Substitutions in a minibinder against an Escherichia coli DJ-1/PfpI family protein

A cysteine just beyond the end of a β-strand marked the site studied on the target, a DJ-1/PfpI family protein from Escherichia coli. The binder was an 83-residue miniprotein. All structures and binding effects described here were computed, and none was measured.

Target sequence: MKKIAILITDDISVFHLSVPLAIFADIIPDHSLFNVVLCSVQGKTIKTSHGMHITPEYDLSVLRTADMVIVPFWPSPDIVPEPQLTEALREAAQHNATIVSLCLGAYALAYSGLLEALLNKSNFC

Starting binder sequence: MSPKELIRKIRKKSVVKKSKNGVMVLPARVPNIIVVLPVDSDDDDVVYDDDDDDVVVVSVSASSDDGAGYSQAVVIPKDFLKN

The two are predicted to dock like this:
């Protein structure tokens, strides 16, 4: 069973959260394949852009054991992540987790120093 | 290098995968890092790779009929799905 950790942050839209949930919960219905969990910095309750409150089961420590980490949202290109988030993302990468960012979520990876390898690797044509 | 400049350079170097449903996905990856970016208007030097068998692109679209289509996708390595 593969563990998929979705990072949630304040102001996340329900749409951005729903995409990875729909894919892993609805498209791949076999519960023996994936365990999808939510996490936030310090496990704090987050408030979505439309006032829904979500308390995730985990803090960032789950990223150490996740097989896939999904960063579906980031509030702004100019907002710097807390150091504990960048450290957790770097640690997940060191443990060979698959790290996926969507849309502005790429900025959390960029601030973590994870994207510079994309300029230096042959995965480009 | 600033994060904005870094992401701009990655968009210029990325192989773009388009779905036949009109969703534009710009995956950029090294072995365990996958970045999915929306396509912007100056992607005229993008190399298309419709034959990429290493990944599955799953997309969700919203409100494409209002003149501003929003699409989100997840790019999943095929070996991640094999168990």
């Amino acid at each position: 069973m593969k563990k998929i950790a979705i990072l949630i942050t304040d102001d996340i839209s329900v749409f951005h959260l729903s995409v990875p949930l729909a894919i892993f919960a609805d498209i791949i219905p076999d519960h023996s394949l994936f365990n999808v969990v939510l996490c936030s910095v310090q496990g704090k309750t987050i408030k979505t852009s439309h006032g829904m409150h979500i308390t995730p089961e985990y803090d960032l420590s789950v990223l150490r054991t996740a097989d896939m980490v999904i960063v579906p949202f980031w509030p702004s290109p100019d907002i710097v992540p807390e150091p504990q988030l960048t450290e957790a993302l770097r640690e997940a990468a060191q443990h060979n987790a698959t790290i996926v960012s969507l849309c502005l979520g790429a900025y959390a990876l960029a601030y973590s120093g994870l994207l510079e390898a994309l300029l230096n690797k042959s995965n480009f044509c | 290098m600033s994060p904005k400049e870094l992401i701009r350079k990655i968009r210029k170097k990325s192989v773009v995968k388009k779905s036949k449903n009109g969703v534009m996905v710009l995956p950029a990856r090294v072995p365990n890092i996958i970045v999915v970016l929306p396509v912007d208007s100056d992607d005229d030097d993008v190399v298309y790779d419709d034959d990429d068998d290493d990944v599955v692109v799953v997309s969700v679209s919203a409100s494409s009929d209002d003149g501003a289509g929003y699409s989100q996708a997840v790019v999943i390595p095929k070996d991640f799905l094999k168990n």

The binder's Asn32, Ile34 and Val36 paired through backbone hydrogen bonds with target Ile99, Ser101 and Cys103. The binder's helix lay against target residues from Ala106 to Leu119, and its last two strands covered target Phe15 to Phe24. Each design was made from and compared with the reference, the best binder up to that point. Below, replaced residues belong to the binder and the partners they touched belong to the target.

The first design had glycine in place of Asn32, arginine in place of Val74 and serine in place of Phe80. Asn32 had hydrogen-bonded to the backbone of Ala93, Ala97 and Ile99, Val74 had touched Ile23 and Leu102, and Phe80, in a loop, had nestled among Lys2, Ile4, Phe34, Asp67 and Met68. This was a poorer predicted binder, with no reliable bound arrangement. A charge among hydrophobic residues, the missing ring or lost hydrogen bonds could each have contributed.

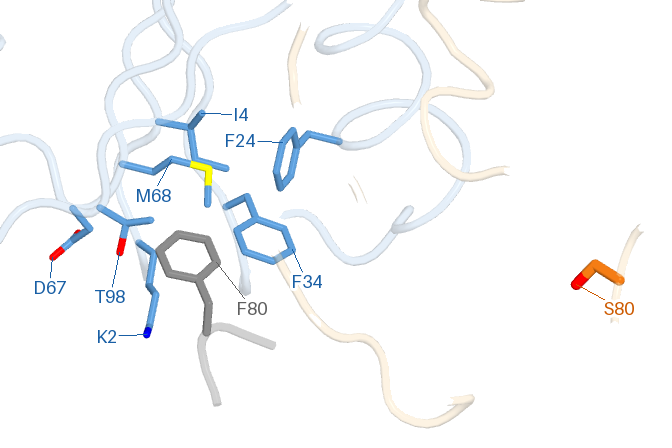
Serine (orange) in place of Phe80 (gray), overlaid on the reference pose, with target residues including Lys2, Ile4 and Met68 in blue. Dashes in these pictures mark polar contacts in a single prediction; the description keeps to bonds found in a majority of the models.

Next came phenylalanine in place of both Ala28 and Val35, strand residues that had grazed Leu118 and rested on Leu115, respectively. The pair was computed to be unfavorable. The binder could not be placed with confidence, perhaps because two rings needed more room than was available.

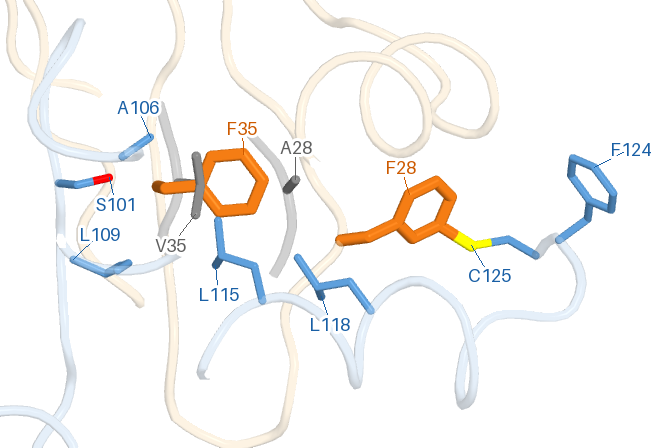
Phenylalanine in place of Val35 and Ala28, near target Leu109, Leu115 and Leu118.

The third design carried leucine in place of Pro31, tryptophan in place of Ile33 and leucine in place of Val75. Ile33, on the pairing strand, had contacted Ile99 and Leu114, whereas Val75 had only brushed Val100 and Pro31 had no steady partner. The substitutions were predicted to diminish binding. No dependable complex emerged, and the bulky indole may have crowded the strand pairing.

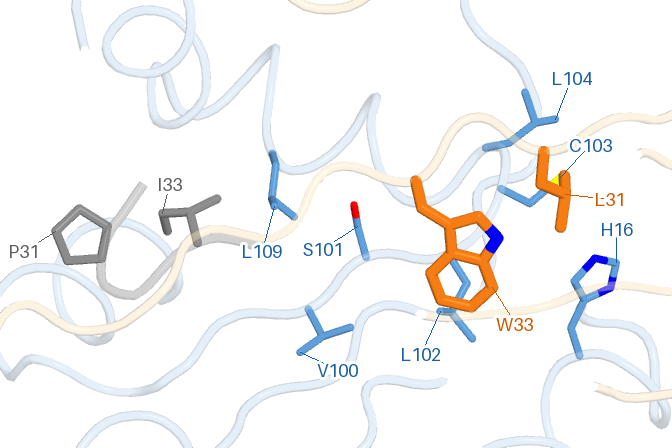
Tryptophan in place of Ile33 and leucine in place of Pro31, overlaid on the reference pose, with target Val100, Ser101 and Leu102.

The fourth design put tyrosine in place of Val58 and valine in place of Ala62, on a strand where the old residues had touched Ile23 and Phe15, respectively. It was expected to be a stronger binder and became the reference. Tyr58 kept target Ile23 and also reached Ile27 and Ile28, while Val62 stayed on target Phe15. Wider hydrophobic coverage was a plausible cause, though neither substitution was tested alone.

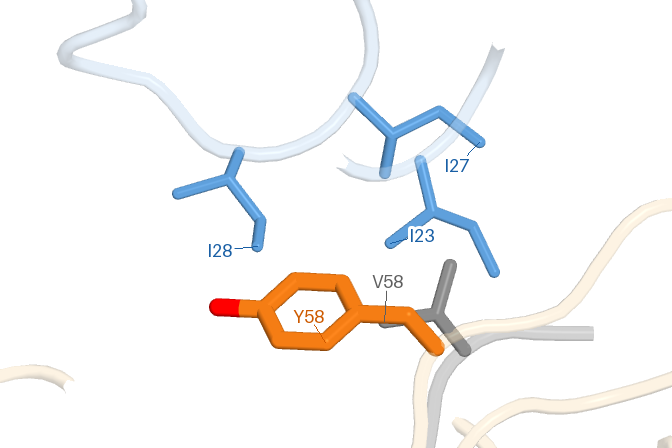
Tyrosine in place of Val58, beside target Ile23, Ile27 and Ile28.

Asparagine in place of Val30, phenylalanine in place of Tyr70 and arginine in place of Phe80 followed. Val30 had lain against Ala117, Leu118 and Lys121, Tyr70 against Phe15, and Phe80 in its pocket by Ile4 and Met68. The combination was predicted to be very harmful. Its position on the target was uncertain, possibly because two nonpolar contact residues had become polar.

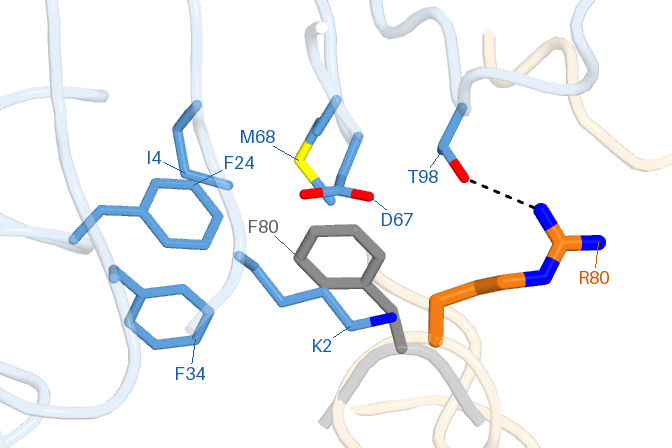
Arginine in place of Phe80, with target Ile4, Phe34, Asp67 and Met68.

The sixth design had valine back in place of Tyr58, which had spanned Ile23, Ile27 and Ile28, and leucine in place of Gln72, a strand residue on Phe15 and Val19. Predicted binding was essentially unchanged, and the reference was kept. Val58 touched only target Ile23, but Leu72 added target His16 and Leu102. A loss at one position may have offset a gain at the other.

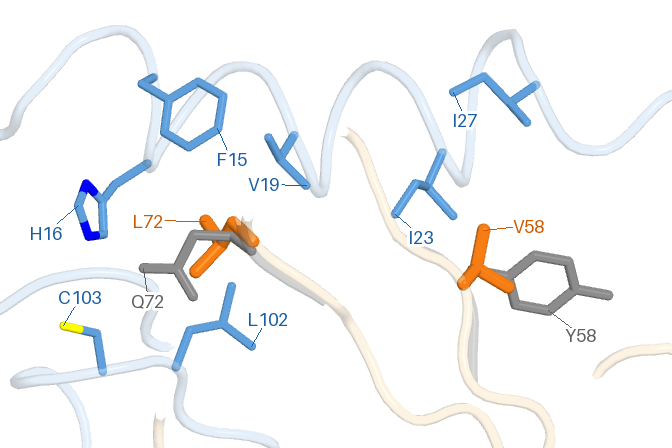
Leucine in place of Gln72 and valine in place of Tyr58, with target Phe15, His16, Val19, Ile23 and Leu102.

Tryptophan in place of Leu6 was then paired with phenylalanine in place of Val36. From the helix, Leu6 had touched Ala110, Leu115, Glu116 and Leu119, while Val36 had paired with Ser101 and Cys103 and leaned on Leu102. A much weaker binder was expected. No trustworthy pose was found, suggesting that one or both rings were too large for these positions.

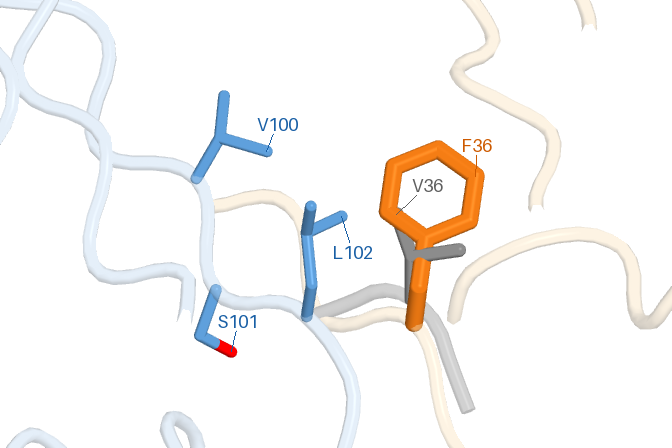
Phenylalanine in place of Val36, beside target Val100, Ser101 and Leu102.

The eighth design used phenylalanine in place of Ile7, a helix residue on Ala106 and Tyr107, and valine in place of Tyr70, which had touched Phe15. It was computed to be unfavorable. Phe7 added target Ala110 and Leu115, but Val70 lost target Phe15, and binder Lys4 lost its salt bridge to target Asp78. Binder Val30 and Ile33 also shed contacts, so the losses apparently outweighed the added packing.

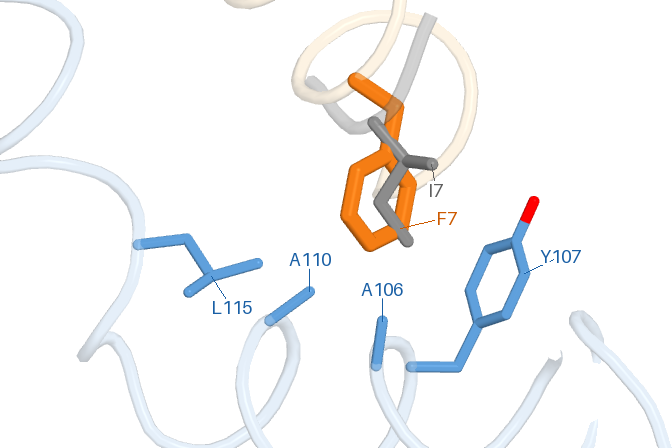
Phenylalanine in place of Ile7, with target Ala106, Tyr107, Ala110 and Leu115.

The ninth combined valine in place of Leu6, phenylalanine in place of Tyr70, glutamate in place of Asp79 and proline in place of Phe80. Leu6 had sat by Leu115 and Leu119, Tyr70 on Phe15, and Asp79 had no steady partner. Phe80 had filled its pocket and made a backbone hydrogen bond to Lys2. The result was a far poorer predicted binder, without a well-defined complex. Proline lacks both an aromatic ring and a backbone NH, which made it one likely cause.

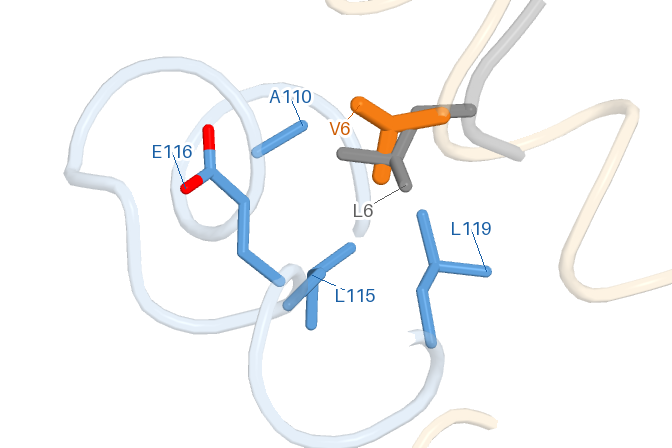
Valine in place of Leu6, near target Ala110, Leu115, Glu116 and Leu119.

The tenth design had aspartate in place of Lys9 and of Phe80, and methionine in place of Ala28 and of Val35. Lys9 and Ala28 had skimmed Leu119 and Leu118, Val35 had contacted Leu115 and Leu118, and Phe80 had lain by Ile4, Asp67 and Met68. This set was predicted to diminish binding greatly. The pose was unresolved, and a carboxylate in a largely nonpolar pocket beside target Asp67 was probably a poor match.

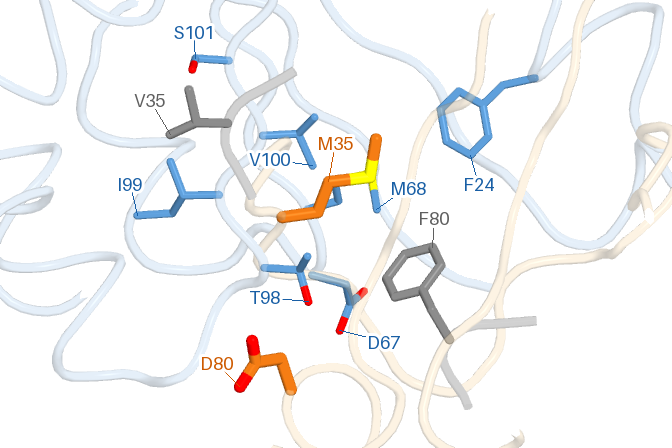
Aspartate in place of Phe80 and methionine in place of Val35, overlaid on the reference pose, with target Asp67, Met68 and Val100.

The eleventh put lysine in place of Leu6, arginine in place of Ala28 and leucine in place of Gln72. Leu6 had touched Ala110, Leu115, Glu116 and Leu119, Ala28 had just reached Leu118, and Gln72 had lain on Phe15 and Val19. Together they were predicted to boost binding, and this design became the reference. Lys6 formed a salt bridge with target Glu116 and kept Leu119. Arg28 lay along target Leu118 and Lys121 and hydrogen-bonded to their backbone, and Leu72 again added target His16 and Leu102. Both the polar links and the extra packing may have helped, this time with binder Tyr58 retained.

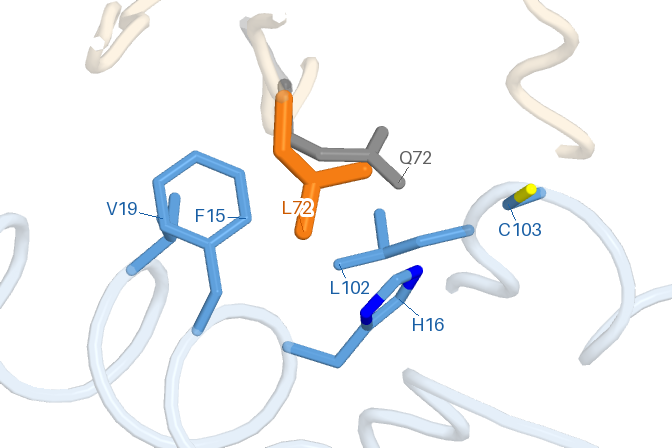
Leucine in place of Gln72, among target Phe15, His16, Val19 and Leu102.

The twelfth design carried arginine in place of Lys6, valine in place of Ile34, lysine in place of Tyr58 and leucine in place of Phe80. In order, the old residues had bridged to Glu116, paired with the target strand, covered Ile23, Ile27 and Ile28, and filled the Ile4 pocket. It was computed to be highly unfavorable. Arg6 and Val34 preserved their contacts, but Lys58 kept only target Ile23, and Leu80 only target Lys2 and Met68. Losing the two aromatic rings seemed the likeliest cause, although binder Arg28 also let go of target Leu118.

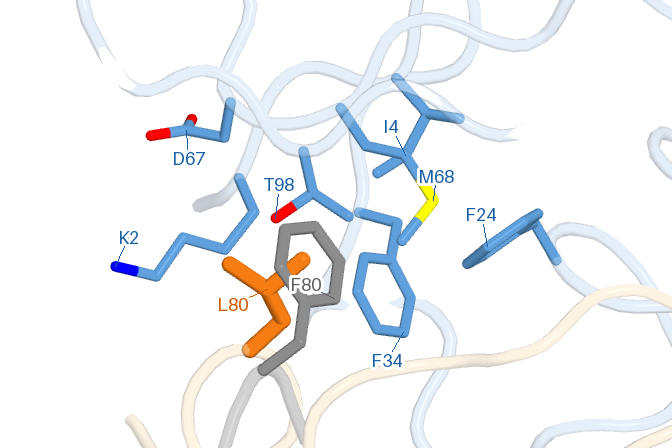
Leucine in place of Phe80, with target Lys2, Ile4, Phe34 and Met68.

Next were serine in place of Arg28, lysine in place of Asp79, glutamate in place of Phe80 and arginine in place of Lys82. Arg28 had bonded to Leu118 and Lys121, Phe80 had occupied its pocket, and the other two had brushed Lys2. This design was expected to be a far weaker binder. It had no reliable placement, consistent with another charge being poorly tolerated in the pocket.

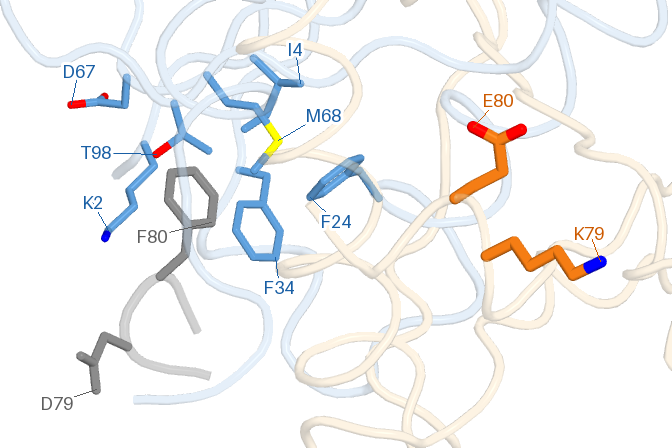
Glutamate in place of Phe80 and lysine in place of Asp79, overlaid on the reference pose, with target Lys2, Ile4 and Asp67.

The fourteenth design had tyrosine in place of Ile10, isoleucine in place of Val30, alanine in place of Ser71 and valine in place of Phe80. Ile10, on the helix, had met Leu115, Leu118 and Leu119, and Val30 had met Ala117, Leu118 and Lys121. Ser71 had grazed Phe15, and Phe80 had sat between Ile4 and Met68. The substitutions were predicted to be very harmful. The complex was ill-defined; valine may have underfilled the pocket, or tyrosine may have crowded the target's leucines.

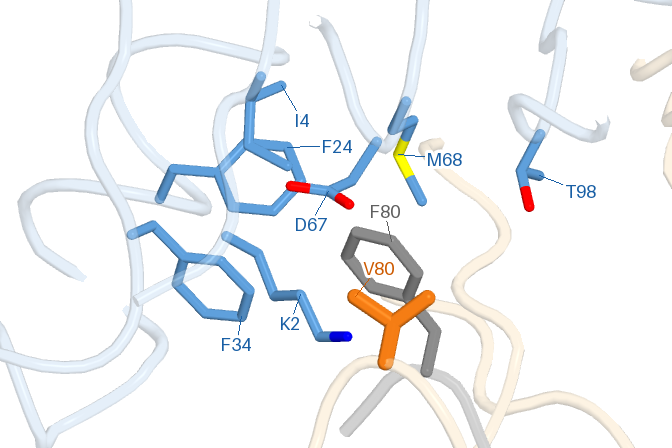
Valine in place of Phe80, near target Ile4, Phe34 and Met68.

Alanine in place of Val35 and serine in place of Val62 altered strand residues that had touched Leu118 and Phe15, respectively. A poorer predicted binder resulted. Ala35 made only glancing contacts and Ser62 no steady ones. Binder residues 26, 27 and 29 gained contacts while the helix lost some, suggesting that the smaller side chains let the interface shift.

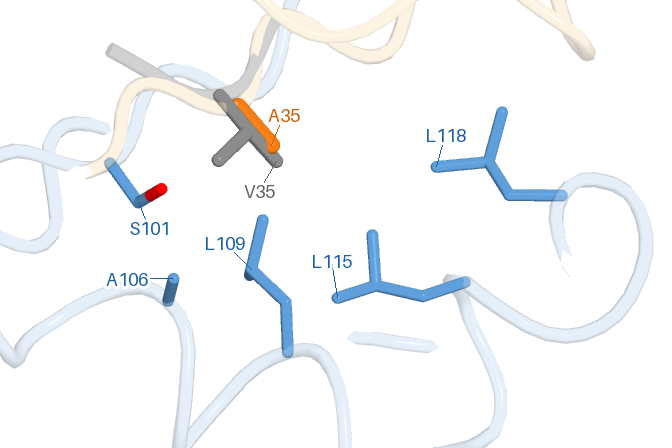
Alanine in place of Val35, with target Ser101, Leu109, Leu115 and Leu118.

The sixteenth design put isoleucine in place of Val16, glutamate in place of Met24, valine in place of Pro27 and glutamate in place of Asp79. The first three lay in strands without steady target contact, and Asp79 had only skimmed Lys2. It was computed to be highly favorable and became the reference. None of the new residues held a steady contact, though binder Val74 gained target Phe24 and binder Phe80 gained target Thr98. The contacts did not explain so large an effect. A better-formed binder sheet was one possibility, since valine suits strands better than proline does.

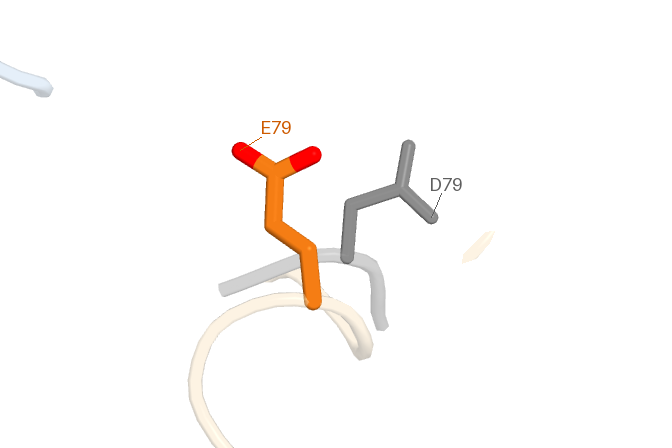
Glutamate in place of Asp79, with no target residue near enough to be drawn.

Alanine in place of Arg28, glycine in place of Pro31 and isoleucine in place of Tyr58 came next. Arg28 had bonded to Leu118 and Lys121, Pro31 had no steady partner, and Tyr58 had touched Ile23 and Ile28. The set was predicted to be harmless but brought no clear gain, so the reference stood. Ile58 kept both target isoleucines. Ala28 lost the hydrogen bonds, but binder Lys13 formed one to the backbone of target Lys121, perhaps compensating.

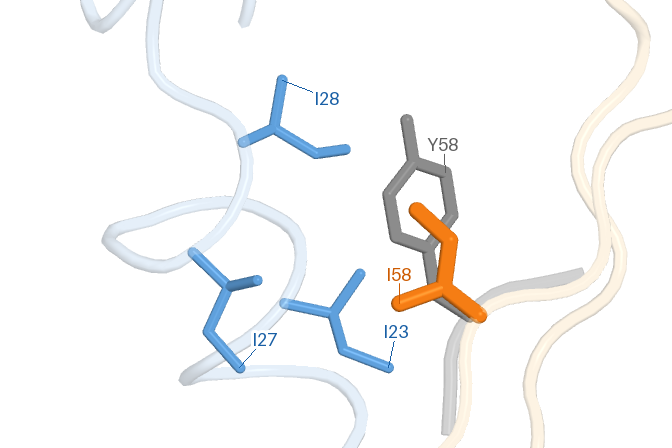
Isoleucine in place of Tyr58, beside target Ile23, Ile27 and Ile28.

The eighteenth design had glutamate in place of Lys13 and phenylalanine in place of Tyr58, Ala73 and Asn83. Tyr58 had rested on Ile23 and Ile28. The others had made only light contact: Lys13 around Leu119 and Lys121, Ala73 with Leu102, and Asn83 with Leu33. It was predicted to diminish binding sharply. Phe58 covered target Ile23, Ile27 and Ile28, Phe83 settled on target Leu33, and Glu13 and Phe73 touched little. However, binder Arg28 and Arg29 lost contacts with target Lys121, and binder Leu72 lost target Leu102. The charge reversal or the bulk at position 73 may have disturbed these neighbors.

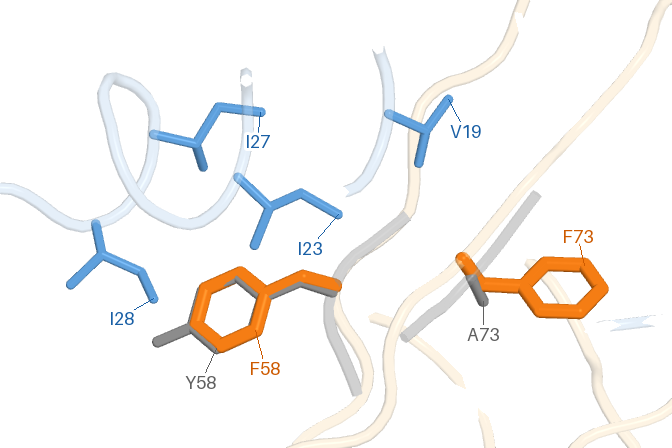
Phenylalanine in place of Tyr58 and Ala73, with target Val19, Ile23, Ile27 and Ile28.

The sixteenth design was the best overall and a far better predicted binder than the start. It carried Tyr58 and Val62 from the fourth design, Lys6, Arg28 and Leu72 from the eleventh, and its own Ile16, Glu24, Val27 and Glu79. Its interface was modelled with confidence.

Final binder sequence: MSPKEKIRKIRKKSVIKKSKNGVEVLVRRVPNIIVVLPVDSDDDDVVYDDDDDDVVVYSVSVSSDDGAGYSLAVVIPKEFLKN

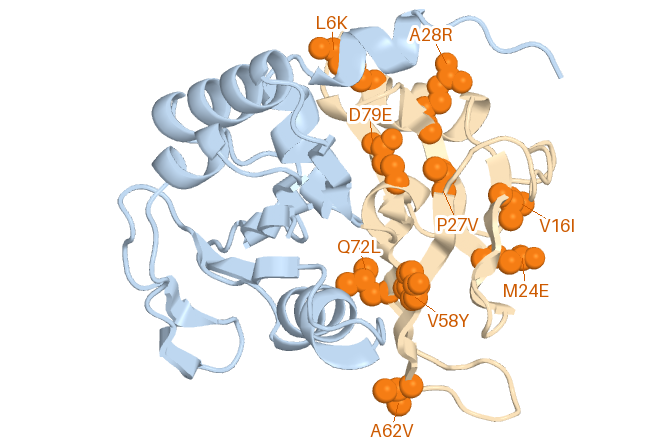
The final complex, with the target pale blue, the binder pale orange and the side chains that differ from the start as orange spheres.

Because substitutions always came in groups, preferences at single positions remained inferences. The predictions favored a binder whose residues 32 to 36 paired with target Ile99 to Cys103, with valine or isoleucine at 33 to 36 and hydrophobic packing on either side. On one side, binder Ile7, Ile10 and Val30 met the target's leucine-rich helical region. On the other, binder Tyr70, Leu72, Val74 and a sizable uncharged residue at 58, tyrosine or isoleucine, covered target Phe15 to Ile28. Phenylalanine was favored at 80, since every design that replaced it was a poorer predicted binder. Lysine at 6 suited target Glu116, whereas arginine at 28 appeared replaceable, and positions outside the interface also mattered. The predictions disfavored designs with aromatic bulk on the pairing strand, charges at 58, 74 or 80, or smaller side chains at 35 and 62 together.